# Designing a minibinder for dihydrodipicolinate reductase

The target is dihydrodipicolinate reductase from Paracoccaceae, possibly a single domain of it.

Target sequence: MKSAAIAILLLIGASGAASAQEVWNRLKGLDLNNGLVAQRLRFDDGATQSFGEDGSTRYAGDTSRRGHWKVAEDKLCAAWPPTVDWACYRVHRSGDGKRLRFTAEDGSETFATYMSR

Starting binder: SREELLKKLYEEERPVLEEVFGGDPEVLEELEEFIEKLARATDSNEAFMHLMEFLSKIHARMKEKGVSKARINDVLDRLQDPYYEFIKEARAL

Every structure and binding outcome here is a computed prediction, with no measured affinity behind it.

## F48L, L76F and Q80H

What do F48L in binder helix 3 and L76F and Q80H in helix 4 do?

Result: The mutant is predicted to bind worse. Neither it nor the starting design docks convincingly, so contacts cannot explain the difference. The starting design stays.

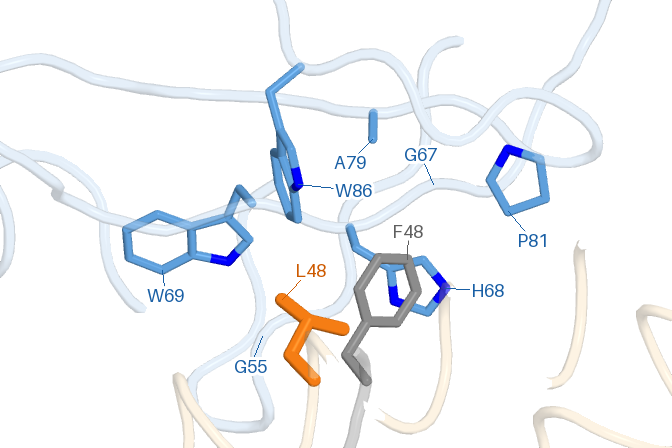
F48L near target G67, H68, A79, P81 and W86, with the old side chain gray, the new one orange and target residues blue. The close-ups each come from a single predicted structure, whose polar contacts are dashed; only those that persist from model to model count as bonds in the text.

## L55V and Y84S

What if L55V and Y84S shrink side chains in helices 3 and 4?

Result: Predicted binding is worse, and both mutations are dropped. There is still no reliable binding arrangement to interpret.

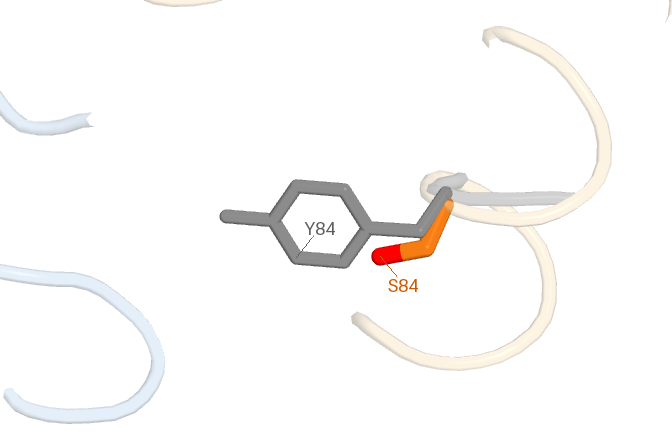
Y84S, with the old binder overlaid on the new pose and no target residue close enough to draw.

## S56K and Y84W

How does the binder fare with S56K and Y84W?

Result: It is predicted to bind better and becomes the best design so far. A credible pose emerges, with binder K56 against target V84 and binder W84 on target R66 and G67. Lysine's long carbon chain suits valine, and tryptophan's broad ring can cover backbone left exposed by glycine. Either may drive the gain.

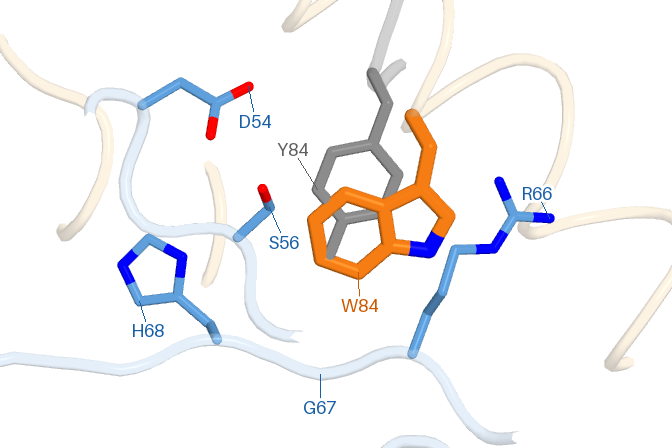
Y84W with target D54, S56, R66, G67 and H68.

## N45R, K88D and R91A

What comes of adding N45R in helix 3, with K88D and R91A in helix 4?

Result: This mutant is predicted to bind far better, and all three mutations carry forward. Binder N45 hydrogen-bonded to target H68, whereas the longer R45 bonds to the backbone of target E53 and lies along D54 and G55. Binder S44 switches its hydrogen bond from the D54 backbone to H68, and binder F48 gains target G67.

Where binder K88 made no lasting contact, D88 forms a salt bridge with target R66, replacing one from binder D81. R91A gives up a bridge to target E53 and packing on E53 and D54. An acid plausibly suits R66 better than lysine does, but no mutation is tested alone.

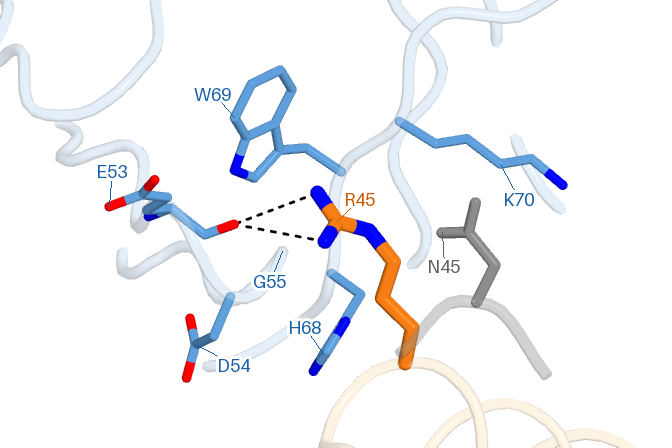
N45R with target E53, D54, G55, H68, W69 and K70.

## R45F, K56R, L76V and D88S

How do R45F, K56R, L76V and D88S affect the best design so far?

Result: Binding is predicted to be far worse, so none is kept. The pose becomes unreliable. Phenylalanine cannot supply binder R45's side-chain hydrogen bond, serine lacks the charge for target R66, and valine has less reach toward target P82. These may all contribute, as may the change facing target V84.

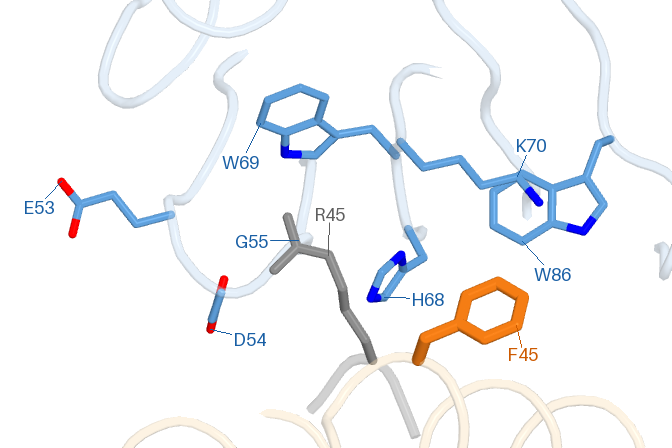
R45F with target E53, D54, G55, H68, W69, K70 and W86.

## H59L and D77Q

What follows from H59L in helix 3 and D77Q in helix 4?

Result: The pair is predicted to bind worse and is set aside. Binder L59 grazes target V84, where histidine had no stable contact, but Q77 only skims target P82, which D77 rested on. Binder R45 also loses target G55, and L55 loses P81. The slim new contact apparently cannot offset looser packing.

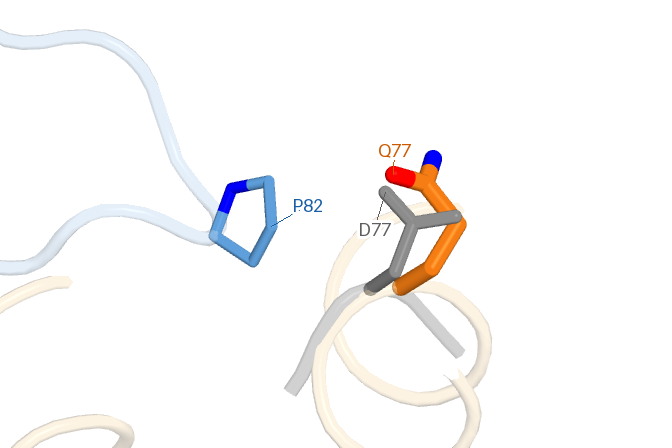
D77Q beside target P82.

## R2K, E29G, S44N and N73Q

What is the effect of R2K, E29G, S44N and N73Q?

Result: The prediction is far worse binding, and the mutant is discarded. Binder N44 hydrogen-bonds to target D54 in place of serine's bond to H68, and binder R45 stops packing on D54. Position 73 still only brushes target P82. Positions 2 and 29 stay off the interface, although glycine could weaken helix 2. Losing the H68 bond is one plausible cause.

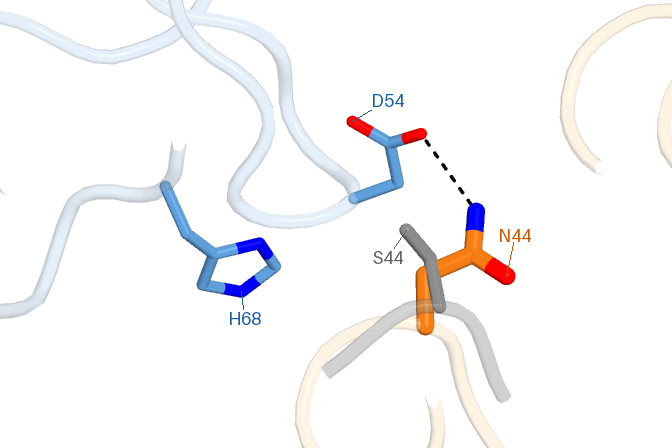
S44N with target D54 and H68.

## F48V and L51A

What happens when F48V and L51A trim helix 3?

Result: The trimmed binder is predicted to bind far worse and is not kept. Binder F48 spanned target G67, H68, A79, P81 and W86, while valine meets only G55 and H68. A51 loses leucine's light touch on target P81. Binder M52, H59 and Y83 gain contacts, but S44 loses its H68 bond and R45 leaves G55. Without the large ring, the interface seems to settle into a poorer fit.

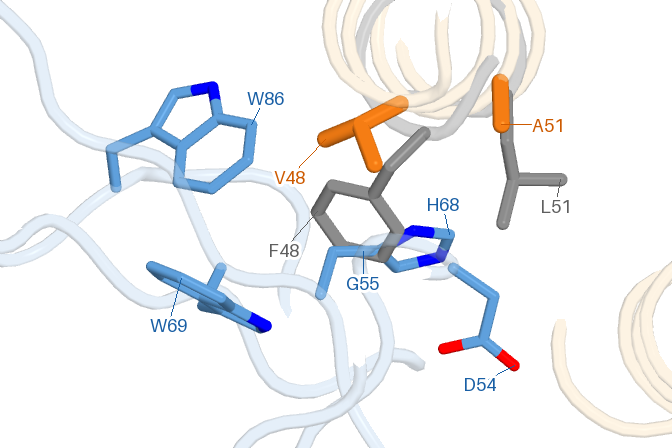
F48V and L51A, with the old binder overlaid on the new pose, near target D54, G55, H68, W69 and W86.

## S44L, R45K, D77V and I87W

Where do S44L, R45K, D77V and I87W lead?

Result: They are predicted to make binding far worse, and are dropped. Binder L44 lies on target D54 and S56 but cannot hydrogen-bond to H68. K45 keeps arginine's charge yet loses its backbone bond and just grazes H68. V77 stays on target P82, W87 loses a faint contact with target R66, and binder Q80 loses its bond to the P81 backbone. The missing hydrogen bonds probably matter.

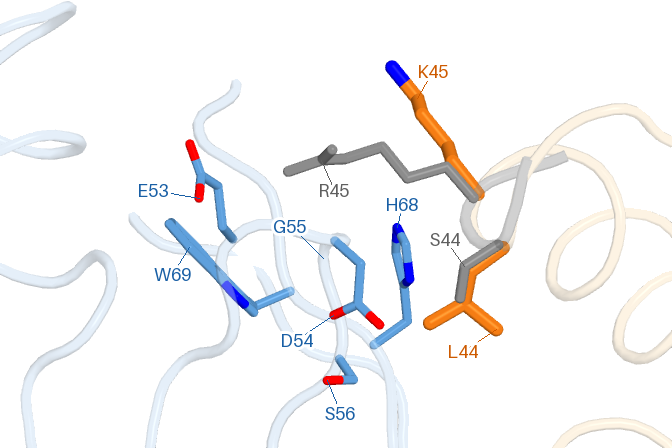
R45K and S44L with target E53, D54, G55, S56, H68 and W69.

## F48Y and K56F

How does helix 3 respond to F48Y and K56F?

Result: Far worse binding is predicted, with no dependable pose, so neither is adopted. Tyrosine's hydroxyl may be hard to accommodate around target A79, P81 and W86, or a rigid ring may fit target V84 less well than flexible lysine.

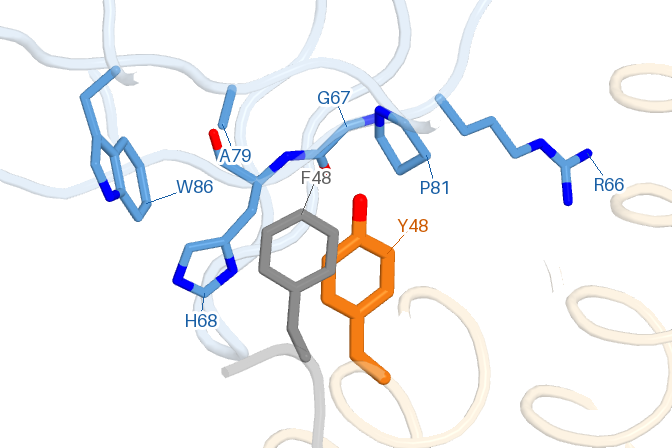
F48Y with target R66, G67, H68, A79, P81 and W86.

## R45Q and L55M

What do R45Q and L55M change?

Result: The mutant is predicted to bind worse and is passed over. Binder M55 extends leucine's contact with target P81 to P82, but Q45 loses the E53 backbone bond and only skirts target D54, H68 and K70. Binder S44 trades its H68 bond and D54 packing for a D54 backbone bond. Arginine's reach may help hold this end in place.

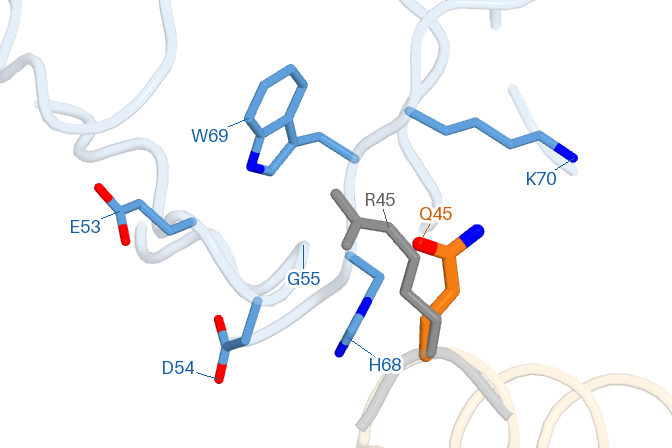
R45Q with target E53, D54, G55, H68, W69 and K70.

## R45K, F48E, K56H and L76V

What about combining R45K, F48E, K56H and L76V?

Result: This combination is predicted to bind far worse and is left behind. No trustworthy pose remains. Putting a charge where binder F48 met largely nonpolar target surface is likely costly, though the other mutations also alter contacting residues.

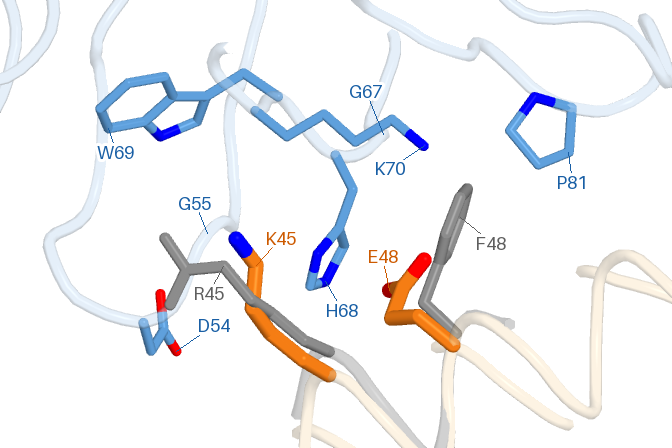
F48E and R45K, overlaid on the earlier design's pose, near target D54, G55, G67, H68, W69, K70 and P81.

## R45H, M52K, K56S and W84Y

How does a mutant with R45H, M52K, K56S and W84Y compare?

Result: Its predicted binding is far worse, and it is rejected. Docking turns uncertain, as it was when binder positions 56 and 84 last held serine and tyrosine. The mutant also shortens position 45 and puts a charge where binder M52 lay against target A79, V84 and D85, so the cause cannot be singled out.

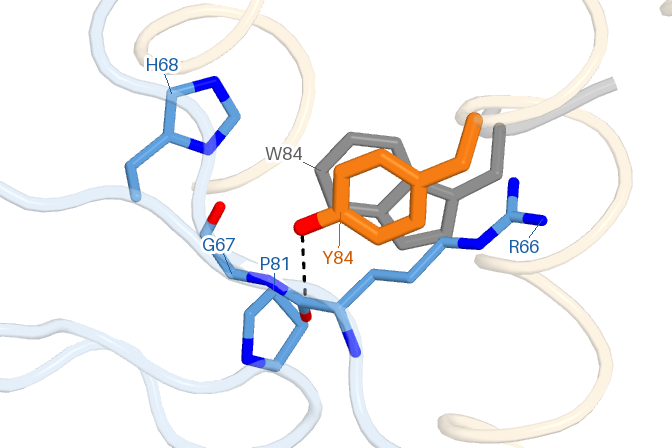
W84Y with target R66, G67, H68 and P81.

## Y10R, N73H, D77Q and Q80T

What does Y10R in helix 1 do alongside N73H, D77Q and Q80T in helix 4?

Result: The mutant is predicted to bind better and is now the best design so far. Binder H73 rests on target P82, which asparagine only brushed, and Q77 maintains aspartate's contact there. T80 stays on target P81 without glutamine's backbone hydrogen bond, and binder L51 closes in on P81. Position 10 remains off the interface.

Snugger packing around the prolines may explain the gain. D77Q also appeared in a mutant with worse predicted binding, so its own contribution is unclear.

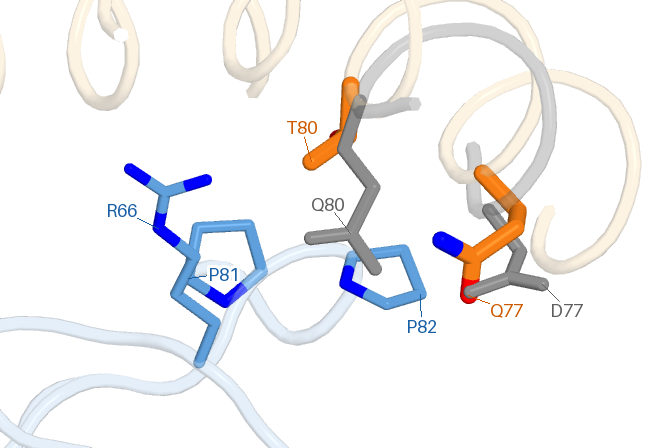
Q80T and D77Q with target R66, P81 and P82.

## A39G, L51F, M52L and H73Q

What results from A39G, L51F, M52L and H73Q?

Result: Predicted binding is about the same, so the best design so far stands. Binder F51 still covers target P81, and L52 keeps target V84 while exchanging A79 and P81 for W86. Q73 loosens the contact with target P82, and position 39 stays clear. Binder L55 gains V84 and W84 gains P81, while F48 loses G67. These gains and losses may cancel.

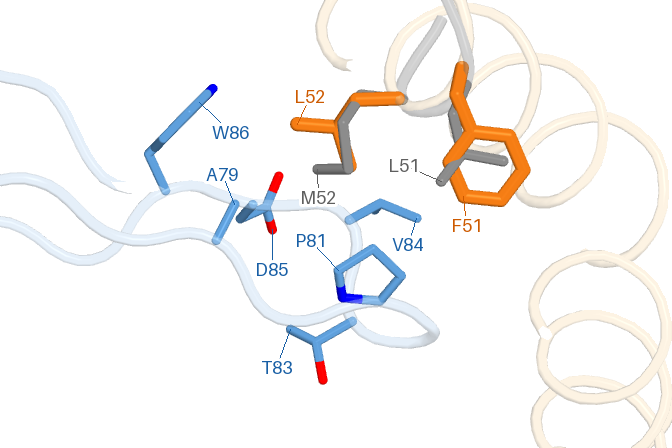
M52L and L51F with target A79, P81, T83, V84, D85 and W86.

## K56D and Q77P

What do K56D and Q77P bring?

Result: The binder is predicted to bind worse, and neither mutation is retained. Binder D56 and P77 still meet target V84 and P82, respectively. Binder H73 loses P82, although L55 gains it and W84 gains P81. Aspartate may be repelled by nearby target D85, and proline may distort helix 4.

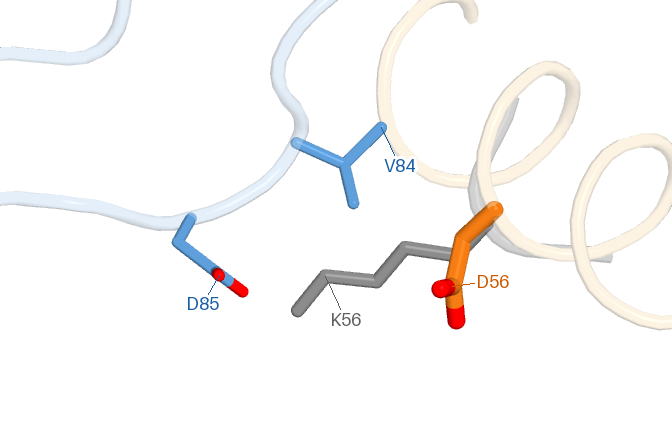
K56D with target V84 and D85.

## What the target wants

The best design overall carries Y10R, N45R, S56K, N73H, D77Q, Q80T, Y84W, K88D and R91A. It is predicted to bind far better than the start, with a confidently modelled interface.

Final binder: SREELLKKLREEERPVLEEVFGGDPEVLEELEEFIEKLARATDSREAFMHLMEFLKKIHARMKEKGVSKARIHDVLQRLTDPYWEFIDEAAAL

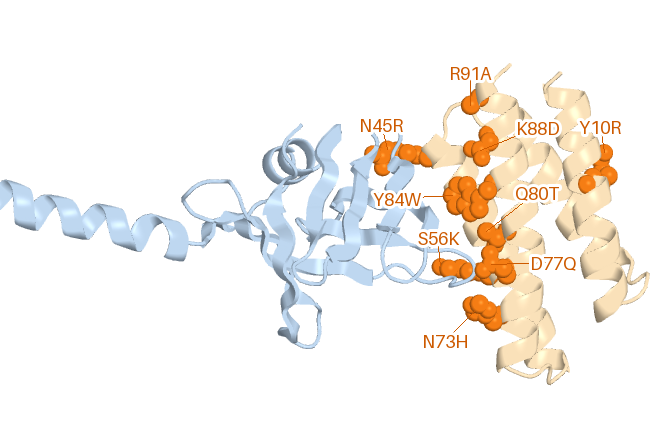
The final complex, with the target pale blue, the binder pale orange and side chains changed from the start as orange spheres.

In binder helix 3, the predictions favor a small, polar S44 bonding to target H68 and a long R45 along target D54 and G55, now bonding to the W69 backbone. F48 supplies a nonpolar ring against target G67, H68, A79, P81 and W86. Hydrophobic residues at binder 51, 52 and 55 cover target P81 and its neighbors, with some latitude at 51 and 52, while K56 lies against target V84.

In helix 4, they favor H73, L76 and Q77 packed around target P82, T80 on P81, a broad W84 over R66 and G67, and an acidic D88 paired with R66.

The predictions argue against enlarging binder S44, replacing R45 or F48, putting a charge at 52 or an acid at 56, and introducing proline into helix 4. Each of these warnings rests on mutants with several changes, so the individual costs remain uncertain.